The starting design was a nanobody that sat against a largely helical, methionine-rich patch of an SCP2 domain-containing protein from Saprospirales.

Target sequence: MTTKEVLMNLPKKVSPDAIEGVNTLFHFNLDGDDGENVTVGIKDGVAYSQEGLEGEPTCVVRAKSDNLMKILKGDMNPMMAVLTGKLKISNQGEMLKYAKLFGLM

Starting nanobody: EVQLVESGGGLVQPGRSLTLSCAASGFTGGFDSSGWYRQAPGKQRELVAAINDKEKEYADSVKGRFTISRDNAKNSIYLQMNSLRPEDTALYYCARVEIISEDSFEIYWGQGTQVTVSS

A model of the two together, with the target as the first chain:
Amino acid sequence: MTTKEVLMNLPKKVSPDAIEGVNTLFHFNLDGDDGENVTVGIKDGVAYSQEGLEGEPTCVVRAKSDNLMKILKGDMNPMMAVLTGKLKISNQGEMLKYAKLFGLM
Amino acid sequence: EVQLVESGGGLVQPGRSLTLSCAASGFTGGFDSSGWYRQAPGKQRELVAAINDKEKEYADSVKGRFTISRDNAKNSIYLQMNSLRPEDTALYYCARVEIISEDSFEIYWGQGTQVTVSS
């Protein structure tokens, strides 16, 4: 599975109870300006993913596909990735909160 | 007051070794990860090595020569630098990621310790 495919499937992995009443929107930029983009959001407790950049994000995440895959698989600590420059995030609290929802922490 | 204090820098000949230490004090949150960075004159700061509870990471230029380690009892990390080369000359910084709360973390930096490798 590619990193894009994992992000497109994230809505199927979250517990409906854990996201009840949640509103958030993430933009993922993979592999820089010429790379792929995915939007992952929760709107009124319903999670979704979409190719491209849609809406106004609460958090923007930039990473190389391989590095983000390691983070999503639990093979790389997100905070260590931020420390080492492999993960760039615009809203640290939002990322920390939702990393827990996906079981990455 | 939180502090990161580096020590162990100096002037050494090529091929020799040094051990850098970074002692942390005053931290009340949760340790997450820490690392060593370096900056040579006219260059950007670069990662040298990083460590957390499960793994270590190294820049390609130092793999096999440098070893990062952590001593939780002394609240310190170390960088063992072997087979030093002139291109390792730089100001070496310690950094530490601390979890402050469920939704917050902070990255702290030391002031640096100079390593000079010269004949």
């Amino acid at each position: 599975m590619t990193t894009k495919e994992v992000l497109m499937n994230l809505p199927k992995k979250v517990s409906p109870d854990a996201i009840e009443g949640v509103n958030t929107l993430f933009h993922f930029n993979l592999d820089g300006d010429d790379g792929e983009n995915v939007t992952v959001g929760i709107k009124d407790g319903v999670a979704y993913s979409q190719e491209g950049l849609e809406g106004e994000p609460t958090c923007v995440v930039r990473a190389k596909s391989d590095n983000l895959m390691k983070i999503l698989k639990g093979d790389m600590n997100p905070m260590m990735a931020v420390l080492t420059g492999k993960l760039k995030i615009s809203n640290q609290g939002e990322m920390l909160k939702y990393a827990k929802l996906f079981g990455l922490m | 007051e939180v502090q990161l204090v580096e020590s162990g820098g100096g002037l050494v000949q090529p091929g020799r070794s040094l051990t850098l230490s970074c002692a942390a004090s005053g931290f009340t949150g949760g340790f997450d990860s820490s690392g060593w960075y370096r900056q040579a004159p006219g260059k950007q700061r670069e990662l040298v090595a990083a460590i957390n509870d499960k793994e270590k990471e190294y820049a390609d230029s130092v793999k096999g020569r440098f070893t990062i380690s952590r001593d939780n009892a002394k609240n310190s990390i170390y960088l063992q630098m072997n087979s030093l080369r002139p291109e390792d000359t730089a100001l070496y910084y310690c950094a530490r990621v601390e979890i402050i709360s469920e939704d917050s973390f902070e990255i702290y930096w030391g002031q640096g310790t100079q390593v000079t490798v010269s004949s």

All structures and binding outcomes described here were predicted by a model, and none was measured. Residues are numbered sequentially along each chain, without an antibody numbering scheme.

The binder's Ser33 in CDR1 and Ala50, Asn52 and Glu55 in CDR2 gathered around target Met80. Asp32 in CDR1 and Phe105 in CDR3 lay against target Met79, with Phe105 also reaching target Gln92. Target Leu83 met Val97 of CDR3 and framework Tyr37, which hydrogen-bonded to its backbone, while framework Leu47 rested on target Thr84. Salt bridges joined binder Glu57 to target Lys86 and binder Glu102 to target Lys100.

Each mutant was built on and compared with the best design so far, called the template.

## Mutant 1: position 33

The edit put alanine in place of Ser33, which lay against target Met80. Predicted affinity was far higher, and this mutant became the template. Ala33 touched target Met80 and Leu83, and the backbones of binder Asp103 and Phe105 gained hydrogen bonds to target Gly93 and Gln92, respectively. The binder lost its Glu102 salt bridge and the packing of Tyr37 against target Leu83. Removing a hydroxyl probably suited these nonpolar surroundings.

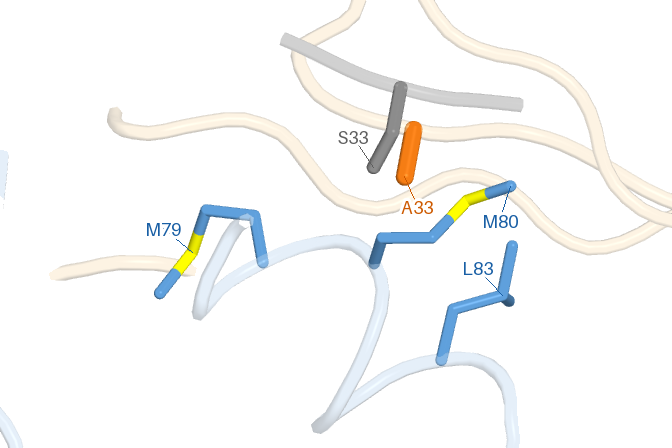
Alanine (orange) in place of Ser33 (gray), with target Met79, Met80 and Leu83 in blue. Here and below, any dashes link polar atoms that lie close in one sampled model; the text goes by what most predictions agree on, which may be fewer bonds.

## Mutant 2: positions 52 and 97

Aspartate went in place of Asn52, a neighbor of target Met80, and isoleucine in place of Val97, which touched target Met79 and Leu83. The pair was superior by the score, and both edits were carried forward. Ile97 additionally reached target Val82, while Asp52 and the binder's Asp32 backbone hydrogen-bonded to target Asn77. Binder Ala33 lost contact with target Leu83. Fuller hydrophobic packing, the new bonds or both could explain the gain.

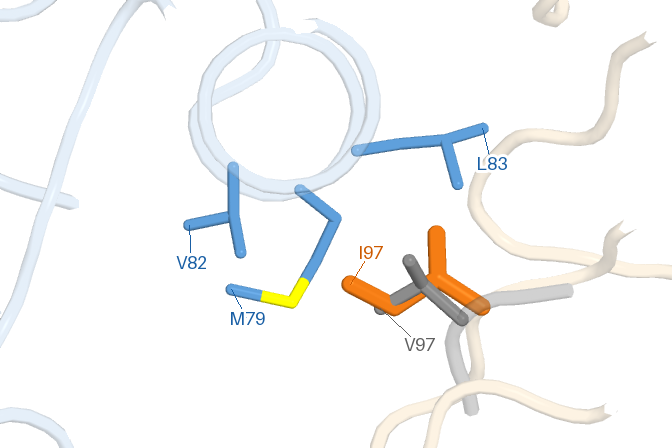
Isoleucine in place of Val97, beside target Met79, Val82 and Leu83.

## Mutant 3: positions 32 and 54

This mutant had threonine in place of Asp32, which contacted target Asn77 and Met79, and glutamine in place of Lys54, which grazed target Gly74 and Asp75. Predicted affinity was about the same, so the template stayed. Gln54 had no lasting contact, and binder Ile107 settled against target Leu83. Thr32 kept both old contacts, plausibly because the hydrogen bond to Asn77 came from the binder's backbone.

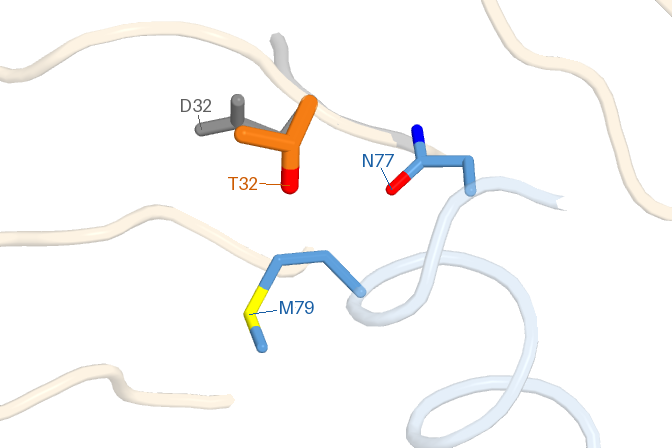
Threonine in place of Asp32, with target Asn77 and Met79.

## Mutant 4: positions 101 and 103

Phenylalanine in place of Ser101 came with proline in place of Asp103. The serine had brushed target Leu96, and the aspartate had shared a backbone-to-backbone hydrogen bond with target Gly93. The mutant was far inferior by the score. That bond disappeared, Phe101 found no steady partner, and the binder's Asp32 and Ile99 lost contacts with target Asn77 and Met79, respectively. Proline lacks an amide hydrogen and may have disturbed the loop, though its effect was not isolated.

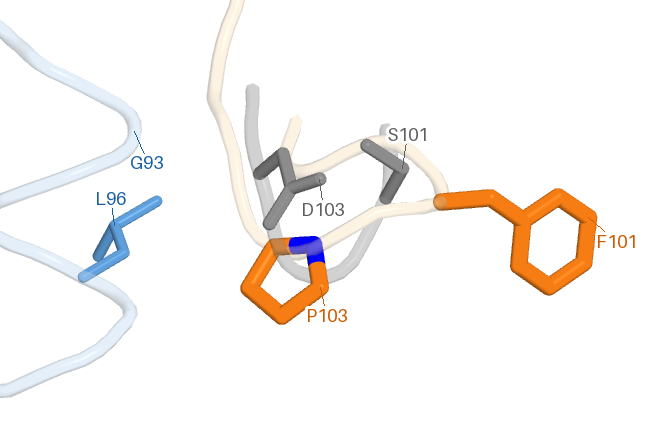
Proline in place of Asp103 and phenylalanine in place of Ser101, with target Gly93 and Leu96.

## Mutant 5: position 50

The sole edit was valine in place of Ala50, which sat against target Met80. Predicted affinity came out far lower. Val50 touched target Met80, Leu83 and Thr84, while target Met79 gained contact with binder Ala33 and lost it with Ile99. The branched side chain probably crowded a close fit, so touching more residues did not mean packing better.

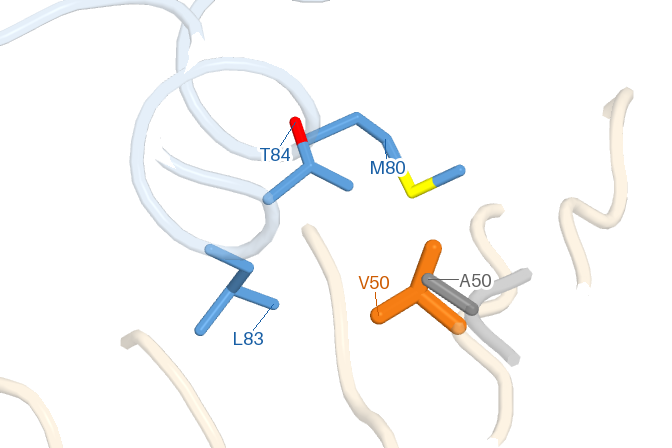
Valine in place of Ala50, near target Met80, Leu83 and Thr84.

## Mutant 6: positions 101 and 105

Tyrosine stood in place of Ser101, at the edge of target Leu96, and histidine in place of Phe105, which nestled among target Met79, Val82, Gln92 and Leu96. By the score, the result was far inferior. Tyr101 made no steady contact, and His105 only skimmed target Gln92. The hydrogen bonds to target Gly93 and from binder Asp32 were lost, as was Ile97's contact with target Leu83. A smaller, polar ring likely suited this mostly nonpolar site poorly, although the tyrosine may have contributed.

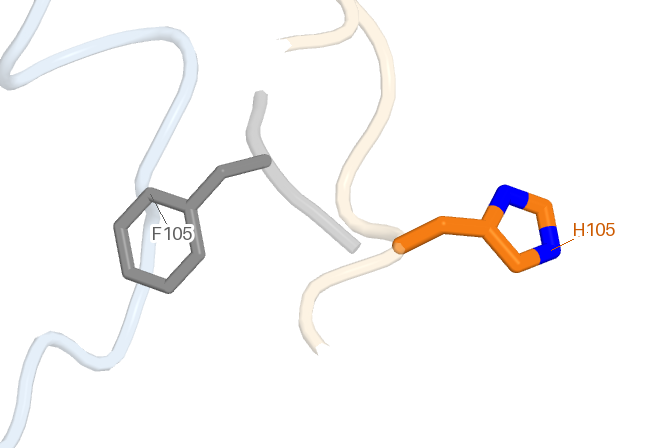
Histidine in place of Phe105, with the old binder laid onto the new pose.

## Mutant 7: positions 55 and 99

The edits were lysine in place of Glu55, which lightly touched target Asp75 and Met80, and tyrosine in place of Ile99, which leaned on target Met79. Predicted affinity was lower. Lys55 remained peripheral, Tyr99 added target Leu96, and binder Glu102 gained a salt bridge and a backbone hydrogen bond with target Lys100. However, binder Asp103 lost its bond to target Gly93, suggesting that the larger ring shifted CDR3 unfavorably.

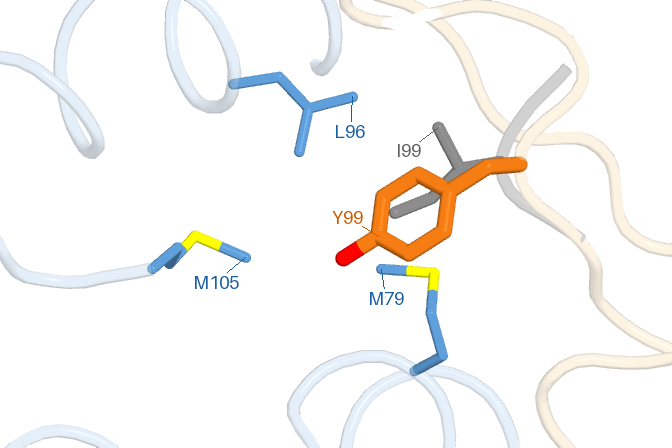
Tyrosine in place of Ile99, with target Met79, Leu96 and Met105.

## Mutant 8: positions 35 and 105

Glutamine went in place of both Gly35, which just reached target Leu83, and Phe105, whose ring met target Met79, Val82, Gln92 and Leu96. This mutant was far inferior by the score. It could not be placed reliably on the target, so no contacts explained the result. Added bulk at 35 and loss of the ring were both plausible causes.

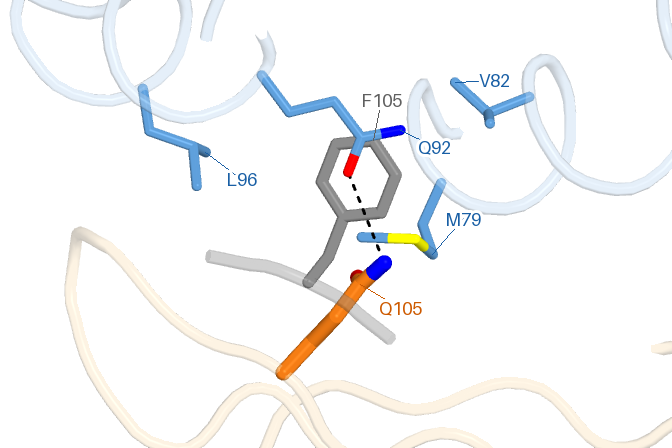
Glutamine in place of Phe105, with target Met79, Val82, Gln92 and Leu96.

## Mutant 9: positions 57 and 97

Asparagine in place of Glu57, the salt-bridge partner of target Lys86, accompanied phenylalanine in place of Ile97, which touched target Met79, Val82 and Leu83. Predicted affinity was much lower, and the modelled complex was too uncertain to interpret. The ring may have been too large for the space that isoleucine filled, but the edit at 57 could also have mattered.

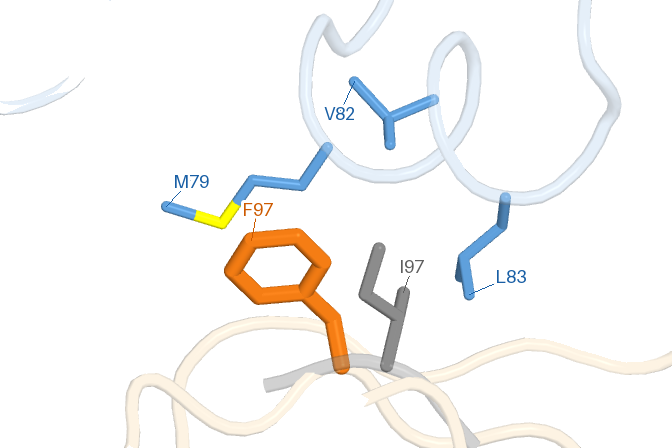
Phenylalanine in place of Ile97, with target Met79, Val82 and Leu83.

## Mutant 10: positions 99 and 107

Here proline stood in place of Ile99, which rested on target Met79, and alanine in place of Ile107, which grazed target Leu83. The combination proved far inferior by the score. Pro99 scarcely reached target Met79, which binder Ala33 now touched. Ala107 had no stable contact, and the bond to target Gly93 was gone. Reduced hydrophobic surface and a constrained backbone may both have unsettled CDR3.

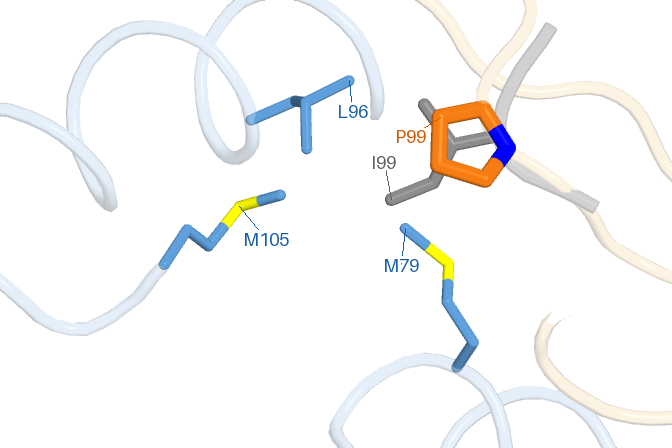
Proline in place of Ile99, near target Met79, Leu96 and Met105.

## Mutant 11: position 33

Tyrosine was put in place of Ala33, next to target Met80. Predicted affinity was far lower than the template's. Tyr33 spread across target Asn77, Met79 and Met80, but binder Asp32 and Asp52 lost their hydrogen bonds to Asn77, and Asp32 also left Met79. The ring apparently displaced its neighbors, consistent with a preference here for a small, nonpolar side chain.

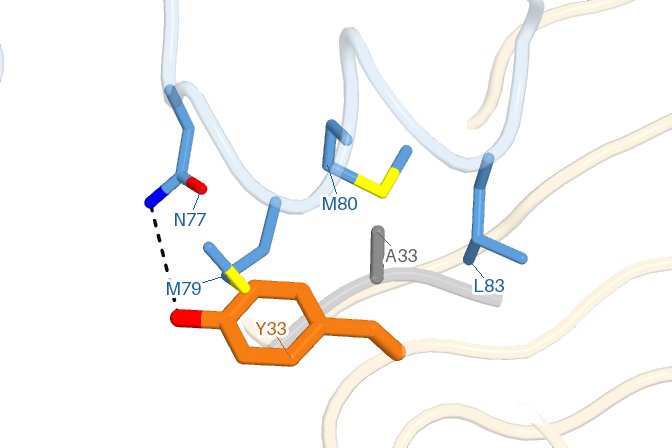
Tyrosine in place of Ala33, with target Asn77, Met79, Met80 and Leu83.

## Mutant 12: positions 34 and 105

This mutant carried phenylalanine in place of Ser34, marginally in contact with target Leu83, and leucine in place of Phe105, which touched target Met79, Val82, Gln92 and Leu96. It was far inferior by the score. Leu105 kept all those partners except Val82, Phe34 stayed marginal, and binder Asp32 lost its bond to target Asn77. Leucine may have underfilled the site, or bulk at 34 may have distorted CDR1.

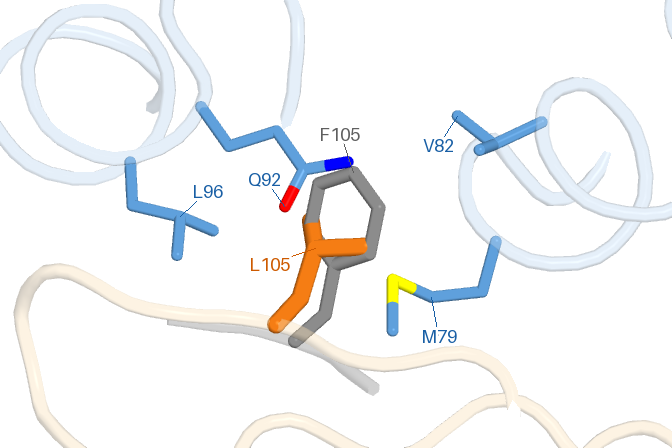
Leucine in place of Phe105, among target Met79, Val82, Gln92 and Leu96.

## Mutant 13: positions 32 and 105

Tyrosine went in place of both Asp32, which met target Asn77 and Met79, and Phe105, which met target Met79, Val82, Gln92 and Leu96. Predicted affinity was essentially unchanged, and neither edit was kept. Both tyrosines preserved the old contacts. Tyr105 added target Met95 and a backbone hydrogen bond to target Gln92, and binder Ile107 lay against target Leu83. Retaining a six-membered aromatic ring seemed sufficient, with no net benefit from the extra contacts.

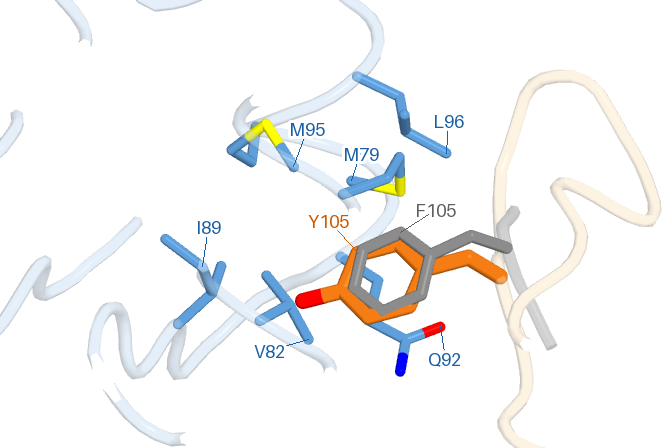
Tyrosine in place of Phe105, with target Met79, Val82, Ile89, Gln92, Met95 and Leu96.

## Mutant 14: positions 35 and 51

Leucine in place of Gly35 was paired with glutamate in place of Ile51. The old residues had only brushed target Leu83 and Met80, respectively. By the score this mutant was far inferior, and no dependable binding arrangement emerged. Leucine may have lacked room, or a charge at the usually buried position 51 may have disturbed the nanobody's fold.

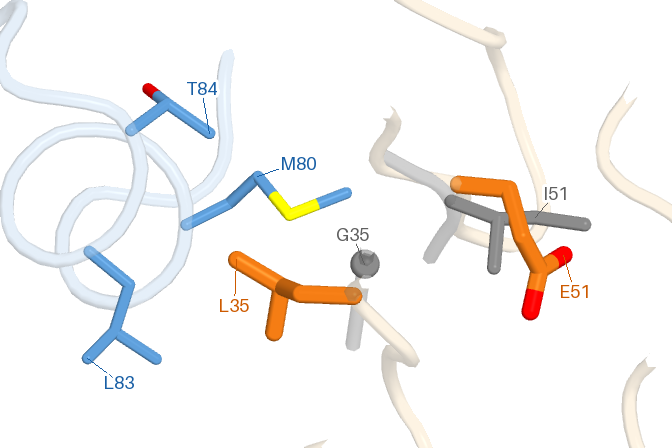
Leucine in place of Gly35 and glutamate in place of Ile51, with target Met80, Leu83 and Thr84.

## Mutant 15: positions 57 and 98

Glutamine stood in place of Glu57, which formed a salt bridge with target Lys86, and alanine in place of Glu98, which had no steady target contact. Predicted affinity was higher, and both edits entered the template. Gln57 hydrogen-bonded to target Lys86 and also lay against target Met80, although binder Asp32 and Asp52 lost their bonds to target Asn77. A neutral amide may have sat more comfortably beside methionine, but removing the charge at 98 could also have helped.

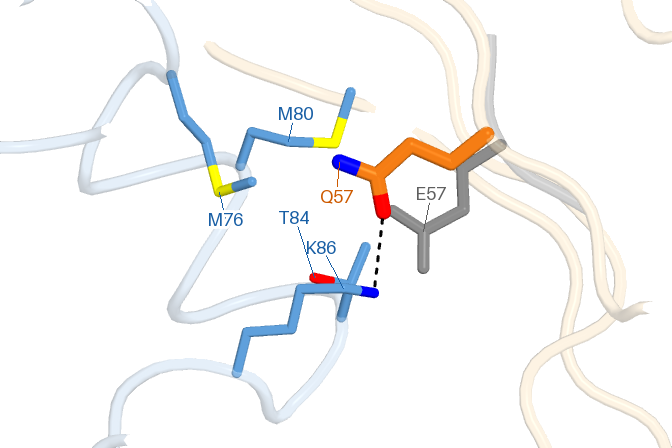
Glutamine in place of Glu57, with target Met76, Met80, Thr84 and Lys86.

## Mutant 16: positions 35 and 105

Proline went in place of both Gly35, at the fringe of target Leu83, and Phe105. The latter touched target Met79, Val82, Gln92 and Leu96, and in this template its backbone hydrogen-bonded to Gln92. The mutant was far inferior by the score. Its position on the target was unresolved, leaving backbone strain at either site and loss of the ring as untested explanations.

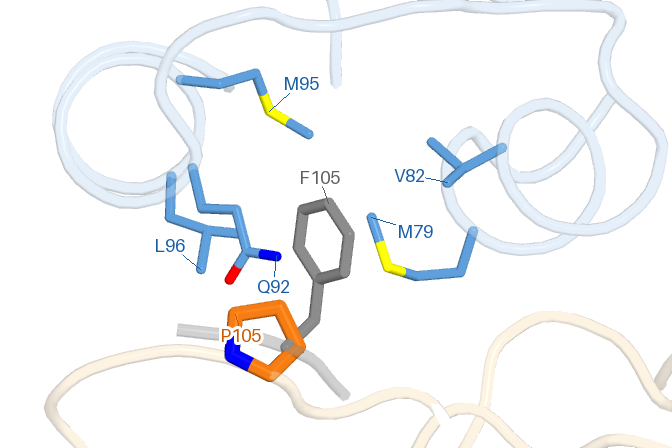
Proline in place of Phe105, laid onto the earlier design's pose, with target Met79, Val82, Gln92, Met95 and Leu96.

## Mutant 17: position 105

Histidine in place of Phe105 was now the only edit, at the site lined by target Met79, Val82, Gln92 and Leu96. Predicted affinity was far lower. His105 retained only Met79, and binder Asp103 lost its bond to target Gly93, although binder Asp52 regained one to target Asn77. This isolated the cost of histidine and suggested that the larger, less polar ring both filled the site and steadied CDR3.

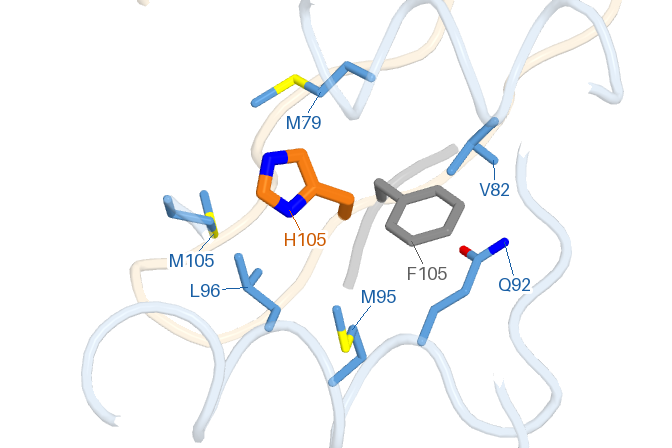
Histidine in place of Phe105, with target Met79, Val82, Gln92, Met95, Leu96 and Met105.

## Mutant 18: position 52

Threonine was put in place of Asp52, which lay against target Met80. The result was inferior by the score. Thr52 touched target Asn77 and Met80, and binder Glu55 gained contacts with both, but binder Lys54 lost its hydrogen bond to the backbone of target Gly74. Branching may have reshaped the CDR2 turn, though the contacts gave no clear explanation.

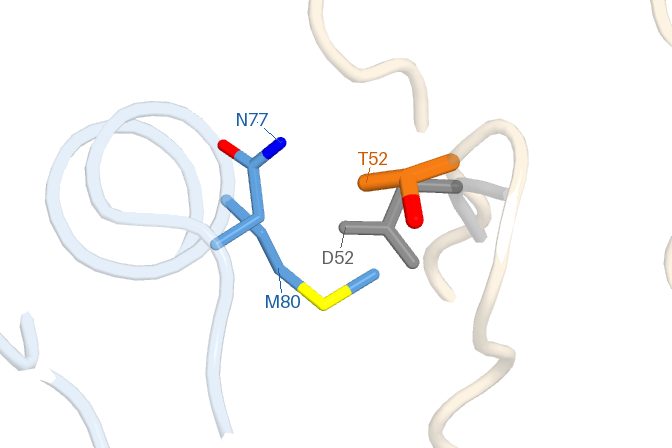
Threonine in place of Asp52, beside target Asn77 and Met80.

## The resulting design and the target's preferences

Mutant 15 was the best design overall, with a confidently modelled interface and far higher predicted affinity than the start. It differed from the start in carrying Ala33, Asp52, Gln57, Ile97 and Ala98.

Final sequence: EVQLVESGGGLVQPGRSLTLSCAASGFTGGFDASGWYRQAPGKQRELVAAIDDKEKQYADSVKGRFTISRDNAKNSIYLQMNSLRPEDTALYYCARIAIISEDSFEIYWGQGTQVTVSS

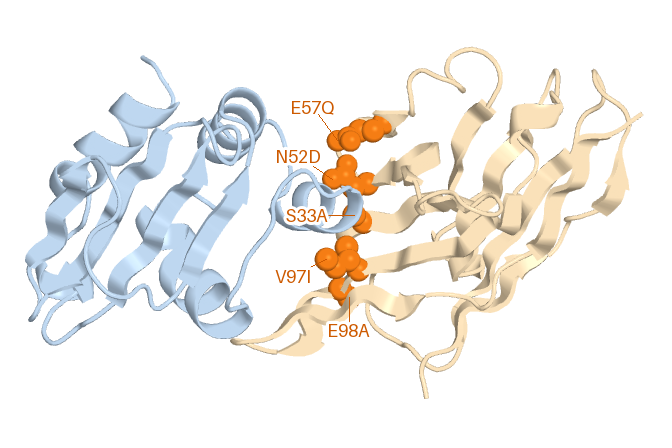
The final complex, with the target pale blue, the binder pale orange and side chains that differ from the start as orange spheres.

The predictions favored a close, nonpolar fit around target Met79, Met80, Val82 and Leu83. On the binder, that meant alanine at 33 and 50 beside target Met80, and phenylalanine or tyrosine at 105 between target Met79 and Gln92. Isoleucine at 97 and 99 completed the packing, though the evidence for those came from paired edits. Framework Tyr37 and Leu47 held target Leu83 and Thr84 and were never varied.

Around this core, the predictions favored aspartate over threonine at binder position 52, glutamine at 57 facing target Lys86 together with alanine at 98, and a CDR3 shape that let Asp103 bond to the backbone of target Gly93. Binder position 32 was tolerant. The clearest things to avoid were added bulk at 33 or 50 and histidine at 105. Prolines in CDR3, aromatic rings at 97, 99 or 101, and replacements for Gly35 also accompanied lower predicted affinity, but always alongside a second edit.